Biochemist: The target is a Bacillus transporter, or possibly one domain of it: MNNQFCSCQSDDAPNLLPPSNPPNVPSTFANPITTGQMKSWMCNCLGRWGYLRLYIPGTFGRNLWFFPTEVRRYDVSGYTWQDGHRFKVTYQYKQISNFMCFA

The starting design is an antibody Fv, numbered sequentially along each chain: VH: EVQLVESGGGLVQPGRSLRLSCAASGFTFRNEFMHWVRQAPGKGLEWVSGILTDSSNRGYADSVKGRFTISRDNAKNSLYLQMNSLRAEDTALYYCAKDLDDPDLIVHVLSVWGQGTMVTVSS VL: DIQMTQSPSSVSASVGDRVTITCRATQGIGPFLAWYQQKPGKAPKLLIYAASTLQSGVPSRFSGSGSGTDFTLTISSLQPEDFATYYCQQFHISSNTFGGGTKVEIK

Here is the predicted structure of the unmutated complex.
């Protein structure tokens, strides 16, 4: 079974801003997904903002806007949005519980 | 072979502090999520704390929040638990544990455990 | 937080018996449950994760089932080395909680 590797043409910060309000997520967004599903959904979300559930031990986790730019075998790079600013980040898939694309 | 070896346990009076260490070998420590779990004598397992590869992402059980601090030194392949303001109910065997590395599933279960270090909090 | 209730608290059985241990969550956790075995004086050992996936090296007589709130660990033919306490653990993203344990005693 093949893992996809995909990337944007440029790793520059996105011009688009995420929506100002958090999205309505289904109740299933609280459930972890497979690594294969995550890579596929992120590759279909390149160049767009998605919503990511970050695993934090002993907590409900943390939801944040995520703009994927490069999906690799073990991790993904892109941008988060916090307090009106974009930040370039790299996350291992095992620290991400779920992801969904918006747009 | 994957190994986790805890140290630093001992007998300590209530209100005092103790620092536990866990030496890791046989895997790429900096890529792995790590946990502390404790077991009071004759009792069940209690998750205490966890830390991601990024030390700013940490979690604690409510019973230890504000008193215990988990940390890691990736250069030394070491995990730590600073335990302050110790109480009698903190008496337990403390285990270091590694999160499972499953390439197909994103899970947070404890695949490798050390043998534990005993902490006794008594007057 | 999600609470886990195991039953029975102990069971006494003979070699070759089928042993069933249950674990119930206070709210749905999907398949995000693990089972651990702990022998006296030893660290716990992961047996099963994601409700039914056997960890590498675990004998096939161990199996897990369930989803949502009710989960079962089954030992199809109890062996002398299966004398131990068994713990469930939920790993749904809200918290990490162990059940109270089930002690399996071999006659």
């Amino acid at each position: 079974m093949n893992n996809q590797f995909c990337s944007c043409q440029s790793d520059d910060a996105p011009n688009l801003l995420p929506p100002s309000n958090p999205p309505n997520v289904p109740s299933t967004f609280a459930n972890p997904i497979t690594t294969g599903q995550m890579k596929s959904w992120m590759c279909n979300c390149l160049g767009r903002w998605g919503y990511l559930r970050l695993y934090i031990p002993g907590t409900f986790g943390r939801n944040l806007w995520f703009f994927p730019t490069e999906v690799r075998r073990y991790d993904v790079s892109g941008y988060t949005w916090q307090d009106g600013h974009r930040f370039k980040v790299t996350y291992q898939y095992k620290q991400i519980s779920n992801f969904m694309c918006f747009a | 072979e994957v190994q986790l070896v805890e140290s630093g346990g001992g007998l300590v009076q209530p209100g005092r502090s103790l620092r536990l260490s866990c030496a890791a070998s046989g895997f790429t420590f900096r890529n792995e999520f790590m946990h502390w779990v404790r077991q009071a004598p004759g009792k069940g397992l209690e998750w205490v704390s966890g830390i991601l590869t990024d030390s700013s992402n940490r979690g604690y059980a409510d019973s230890v929040k504000g008193r215990f601090t988990i940390s890691r030194d990736n250069a030394k392949n070491s995990l730590y638990l600073q335990m302050n303001s110790l109480r009698a109910e903190d008496t337990a065997l403390y285990y270091c544990a590694k999160d499972l590395d499953d390439p197909d599933l994103i899970v947070h279960v404890l695949s490798v455990w050390g043998q534990g270090t005993m902490v006794t909090v008594s007057s | 937080d999600i609470q886990m209730t195991q039953s029975p608290s102990s069971v006494s059985a003979s070699v070759g018996d089928r042993v069933t241990i249950t674990c119930r969550a206070t709210q749905g956790i999907g398949p995000f449950l693990a089972w651990y075995q702990q022998k006296p004086g030893k660290a716990p050992k992961l047996l099963i994760y994601a409700a039914s996936t056997l960890q590498s090296g675990v004998p096939s007589r161990f199996s897990g089932s369930g989803s949502g709130t009710d989960f079962t660990l089954t030992i199809s033919s109890l062996q002398p080395e299966d004398f131990a306490t068994y713990y469930c653990q939920q790993f749904h993203i809200s918290s990490n909680t162990f059940g109270g344990g089930t002690k399996v005693e071999i006659k």

How does it sit?

Structural biologist: Every structure and outcome here is computed, not measured in an assay. The Fv mainly meets target loops. Heavy-chain N31, E32, F33 and I106 gather around target K94, while heavy-chain W47, L52 and H108 cover the target's Y55 to G58 stretch. The light chain reaches target N31, P32 and F60.

Biochemist: What does heavy-chain E32->Q do to affinity?

Structural biologist: Nothing meaningful; predicted affinity holds steady. This CDR-H1 glutamate forms a salt bridge with target K94, which neutral glutamine only grazes. The charge pair seems dispensable, perhaps because water competes for it. The starting design remains the parent, the best design so far.

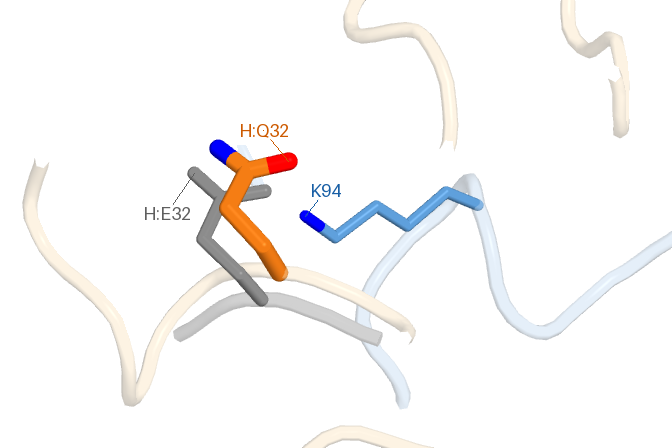
Heavy-chain E32->Q beside target K94, with the old side chain gray, the new one orange and the target blue. In every panel, a dashed line is a polar contact in that particular model; a bond that most other predictions lack is treated as absent in the text.

Biochemist: Is heavy-chain G59->D an improvement or a regression?

Structural biologist: A large regression in predicted binding. This CDR-H2 glycine just brushes target P57, and with aspartate no reliable pose emerges. A charged side chain may fit poorly against that nonpolar ring.

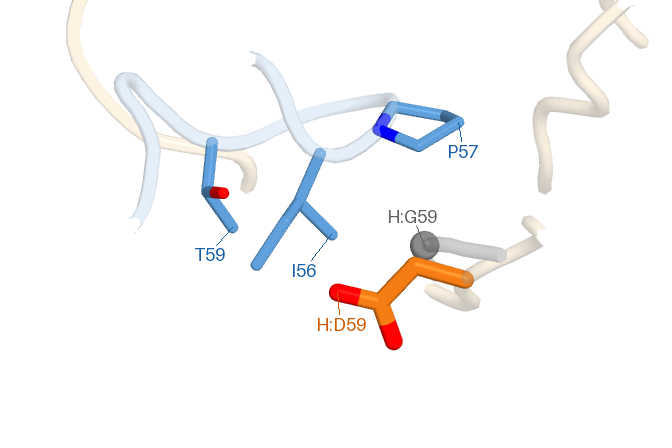
Heavy-chain G59->D with target I56, P57 and T59.

Biochemist: What's heavy-chain G59->R likely to do to binding?

Structural biologist: Likely diminish it greatly. The light touch on target P57 again gives way to an uncertain pose. Since both charges fail, I suspect a lack of room.

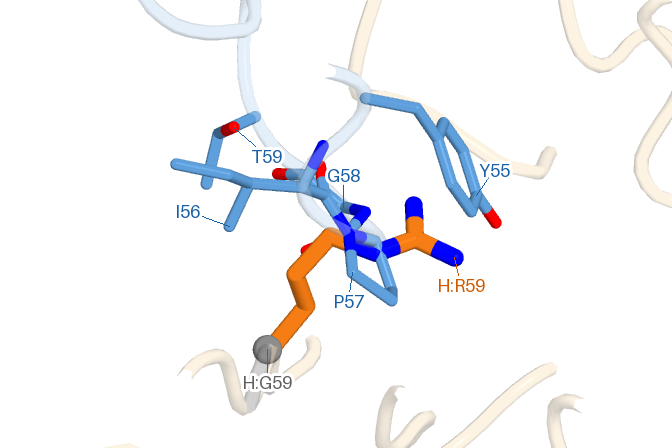
Heavy-chain G59->R overlaid on the parent's pose, with target Y55 through T59.

Biochemist: How does heavy-chain E32->Q/G59->V affect the thermodynamic favourability of binding?

Structural biologist: It drops sharply in the prediction, with no dependable pose. E32->Q is harmless alone, which points to the valine. Even an uncharged side chain seems too much beside target P57.

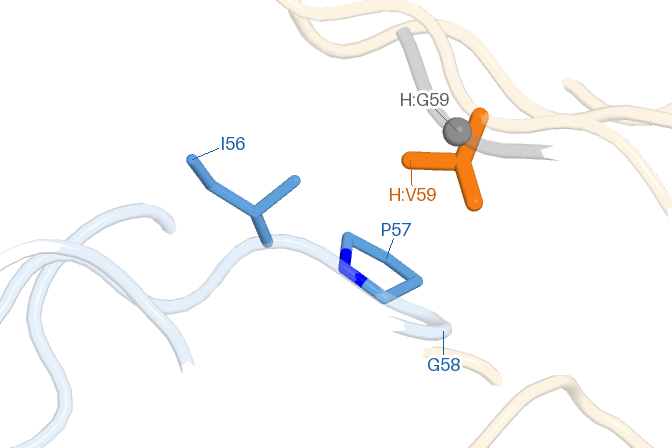
Heavy-chain G59->V with target I56, P57 and G58.

Biochemist: What does heavy-chain L52->F/L105->F do to affinity?

Structural biologist: It lowers predicted affinity substantially. In the parent, L52 nestles against target Y55 and P57, while L105 in CDR-H3 skims target T34 and T35. The variant cannot be placed confidently. Either ring could crowd the interface, but I cannot separate them.

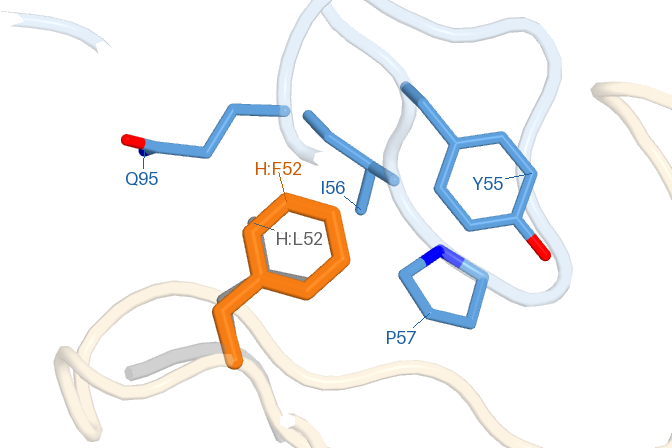
Heavy-chain L52->F with target Y55, I56, P57 and Q95.

Biochemist: Does heavy-chain F33->I/G50->D improve on the parent or regress?

Structural biologist: It is predicted to regress badly, with no settled pose. F33 spreads its ring across target Y55, K94 and Q95, and G50 lies just by target P57. Losing the flat ring or burying a charge could each be costly.

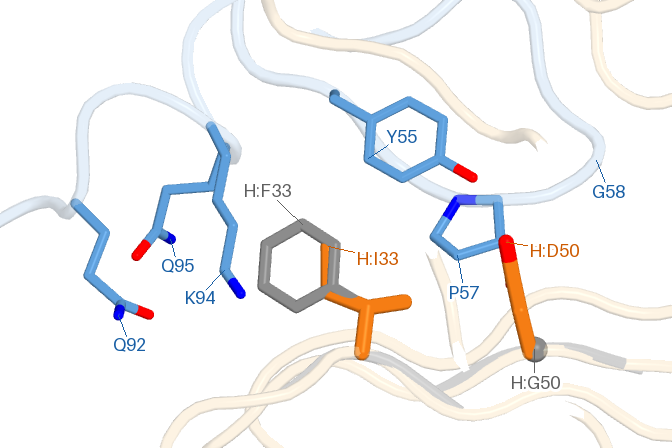
Heavy-chain F33->I/G50->D overlaid on the parent's pose, with target Y55, P57, G58, Q92, K94 and Q95.

Biochemist: What's heavy-chain H108->G with light-chain S94->D likely to do?

Structural biologist: Likely weaken binding severely. H108 rests on target Y55, and S94 in CDR-L3 on target F60. Glycine removes a packing surface, while aspartate brings charge to an aromatic ring. Either might explain why the pose becomes uncertain.

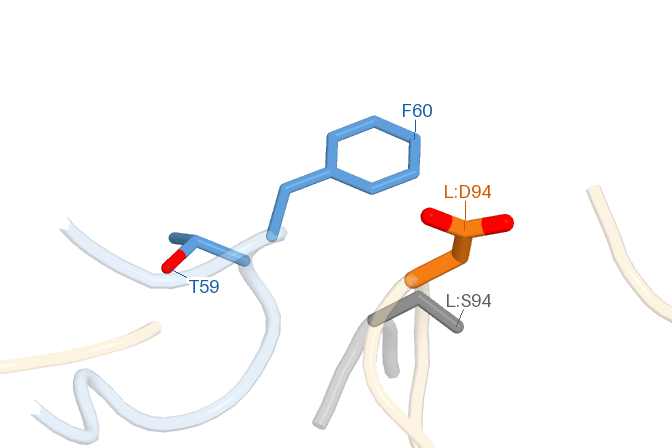
Light-chain S94->D overlaid on the parent's pose, with target T59 and F60.

Biochemist: How does heavy-chain F33->S/G59->F affect the favourability of binding?

Structural biologist: Computed favourability falls steeply, and no convincing pose remains. Serine is too small to cover target Y55, K94 and Q95, and phenylalanine adds bulk near target P57. Both are plausible causes.

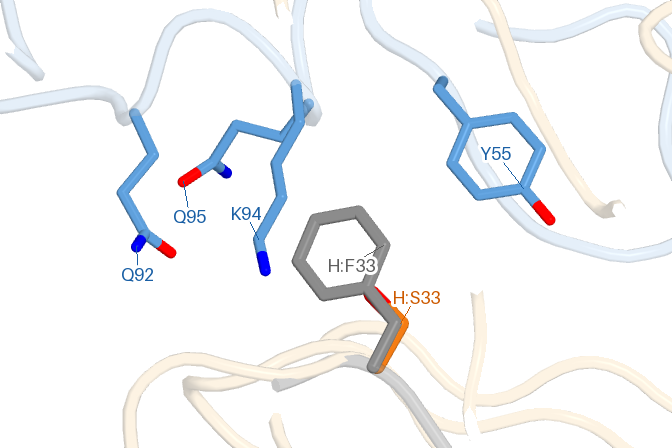
Heavy-chain F33->S overlaid on the parent's pose, with target Y55, Q92, K94 and Q95.

Biochemist: What does heavy-chain N57->E with light-chain G30->Y do to affinity?

Structural biologist: It raises predicted affinity, and this becomes the parent. N57 in CDR-H2 hardly reaches target L54, whereas the longer, charged glutamate lies against target I56 and forms a salt bridge with target R62. Neither glycine nor tyrosine at light-chain 30 holds a steady contact. Light-chain H92 gains packing on target P32, while light-chain F32 loses target N31. The salt bridge is an attractive explanation, though neither mutation is isolated.

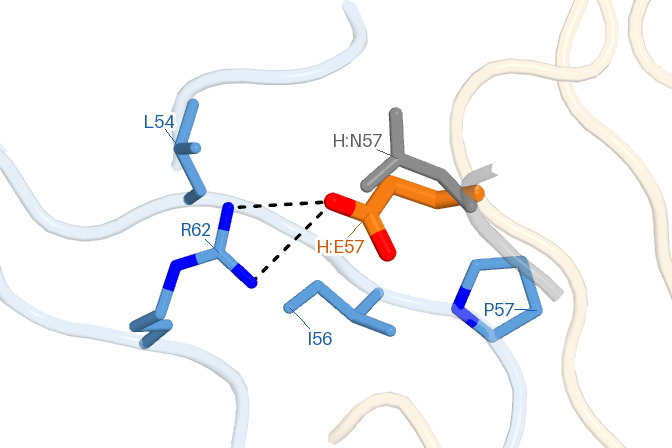
Heavy-chain N57->E with target L54, I56, P57 and R62.

Biochemist: Is heavy-chain T53->R/D104->L an improvement or a regression?

Structural biologist: A major predicted regression, without a trustworthy pose. T53 hydrogen-bonds to target Q92, and D104 pairs backbone to backbone with target T35. Arginine may be too long for the first site, or leucine may unsettle CDR-H3.

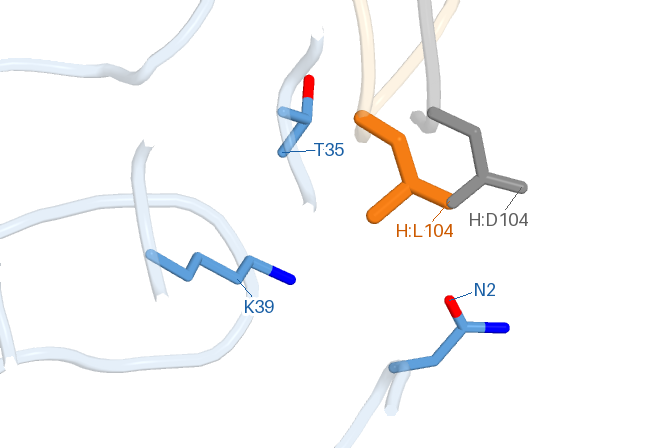
Heavy-chain D104->L overlaid on the parent's pose, with target N2, T35 and K39.

Biochemist: What's heavy-chain N31->D/D104->E likely to do?

Structural biologist: Likely nothing, so the parent stays. Both positions keep their hydrogen bonds, to target K94 and T35 respectively. These use the binder's backbone, which may explain the tolerance. Heavy-chain P103 adds a backbone bond to target T35 and light-chain F32 regains target N31, but light-chain H92 loses packing on target N31 and P32.

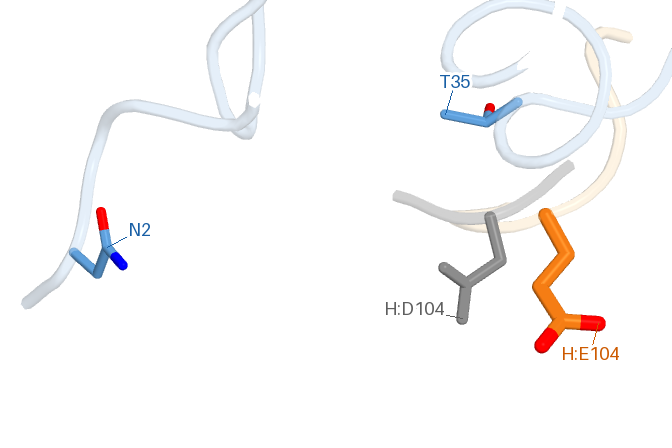
Heavy-chain D104->E with target N2 and T35.

Biochemist: How does heavy-chain F33->W/L105->I affect the favourability of binding?

Structural biologist: It goes far down in the prediction. Tryptophan still covers target Y55, K94 and Q95, and isoleucine, like leucine, only grazes target T35. But heavy-chain N31 and T53 lose their hydrogen bonds to target K94 and Q92, and heavy-chain L52 leaves target Y55. The larger ring may push its neighbours away, though isoleucine could contribute.

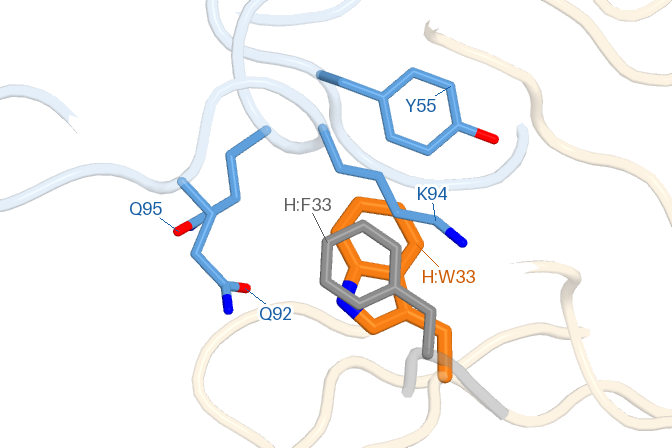
Heavy-chain F33->W with target Y55, Q92, K94 and Q95.

Biochemist: What does heavy-chain F33->W/G59->L do to affinity?

Structural biologist: It greatly lowers predicted affinity, leaving the pose unresolved. Both mutations add bulk, one against target Y55, K94 and Q95, the other by target P57. Crowding would fit the earlier results at both positions.

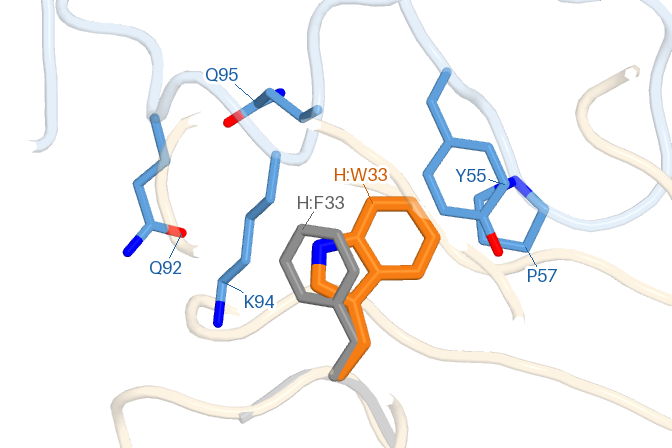
Heavy-chain F33->W overlaid on the parent's pose, with target Y55, P57, Q92, K94 and Q95.

Biochemist: Is heavy-chain H108->Y with light-chain I93->T an improvement or a regression?

Structural biologist: A steep regression in modelled binding, with no reliable pose. In this parent, H108 both touches target Y55 and hydrogen-bonds to the backbone of target K94, while I93 leans on target F60. Tyrosine may not reproduce histidine's geometry, and threonine offers less hydrophobic surface. Either could matter.

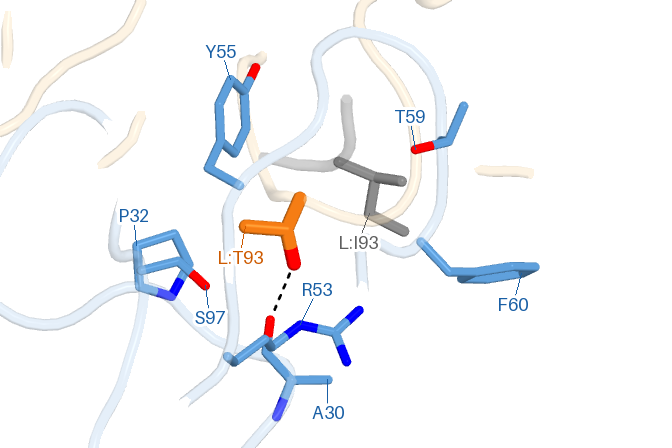
Light-chain I93->T with target A30, P32, R53, Y55, T59, F60 and S97.

Biochemist: What's light-chain F32->I likely to do?

Structural biologist: Likely enhance binding, making this the new parent. Both residues at this CDR-L1 position contact target P32. With isoleucine, light-chain Y30 settles onto target N31 and P32, and heavy-chain P103 gains a backbone bond to target T35, although light-chain H92 leaves target P32. The smaller side chain may let the tyrosine approach.

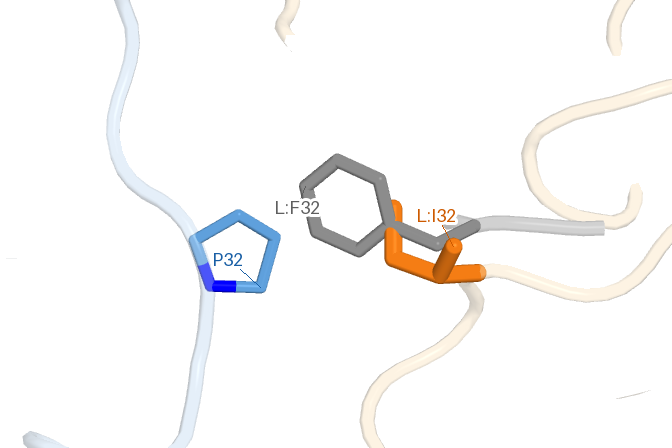
Light-chain F32->I with target P32.

Biochemist: How does heavy-chain D104->E with light-chain P31->N affect the favourability of binding?

Structural biologist: Predicted favourability goes up, so both mutations carry forward. Glutamate keeps aspartate's backbone bond to target T35, light-chain 31 has no steady contact either way, and light-chain Y30 loses target P32. The contacts don't explain the gain, and neither mutation is isolated.

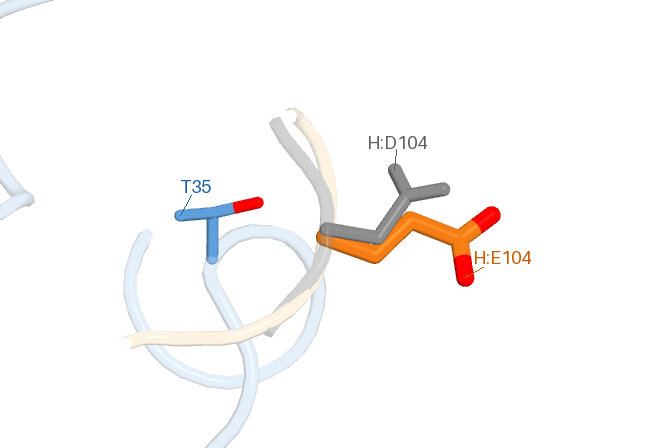
Heavy-chain D104->E with target T35.

Biochemist: What does heavy-chain P103->E do to affinity?

Structural biologist: Nothing meaningful is predicted, so the parent stands. Proline only skims target T35 in this parent, and glutamate hydrogen-bonds to it through its own backbone. The new side chain apparently adds little.

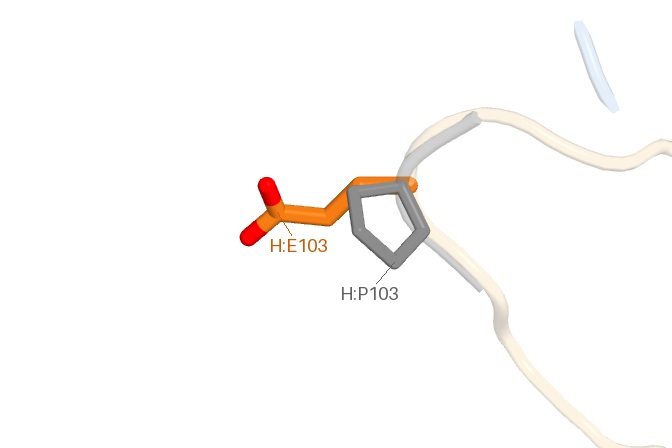
Heavy-chain P103->E, with no target residue close enough to draw.

Biochemist: Which design is best overall?

Structural biologist: The one carrying heavy-chain N57->E/D104->E and light-chain G30->Y/P31->N/F32->I. It has a confidently modelled interface and far better predicted binding than the start.

Its sequence is: VH: EVQLVESGGGLVQPGRSLRLSCAASGFTFRNEFMHWVRQAPGKGLEWVSGILTDSSERGYADSVKGRFTISRDNAKNSLYLQMNSLRAEDTALYYCAKDLDDPELIVHVLSVWGQGTMVTVSS VL: DIQMTQSPSSVSASVGDRVTITCRATQGIYNILAWYQQKPGKAPKLLIYAASTLQSGVPSRFSGSGSGTDFTLTISSLQPEDFATYYCQQFHISSNTFGGGTKVEIK

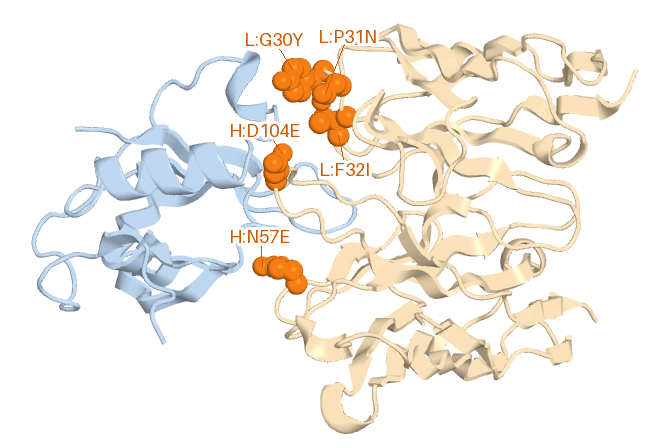
The final complex, with the target pale blue, the binder pale orange and side chains that differ from the start as orange spheres.

Biochemist: So what does this target want from a binder?

Structural biologist: The predictions favor a snug core around target Y55, P57, K94 and Q95, supplied by heavy-chain F33, W47, L52, I106 and H108. They favor glycine at heavy-chain 59, a small hydrogen-bonding residue at heavy-chain 53 for target Q92, and an acid at heavy-chain 57 for target R62. Heavy-chain 31 and 104 bond through their backbones and appear to accept similar polar side chains, while the charge at heavy-chain 32 seems optional.

On the light chain, they favor a compact aliphatic residue at 32 against target P32, with Y30 and H92 meeting target N31, and hydrophobic I93 against target F60.

Avoid any side chain at heavy-chain 59, and be wary of resizing the core residues or adding charge beside target P57 or F60. Apart from heavy-chain 59, those warnings rest on paired mutations, so they are less certain.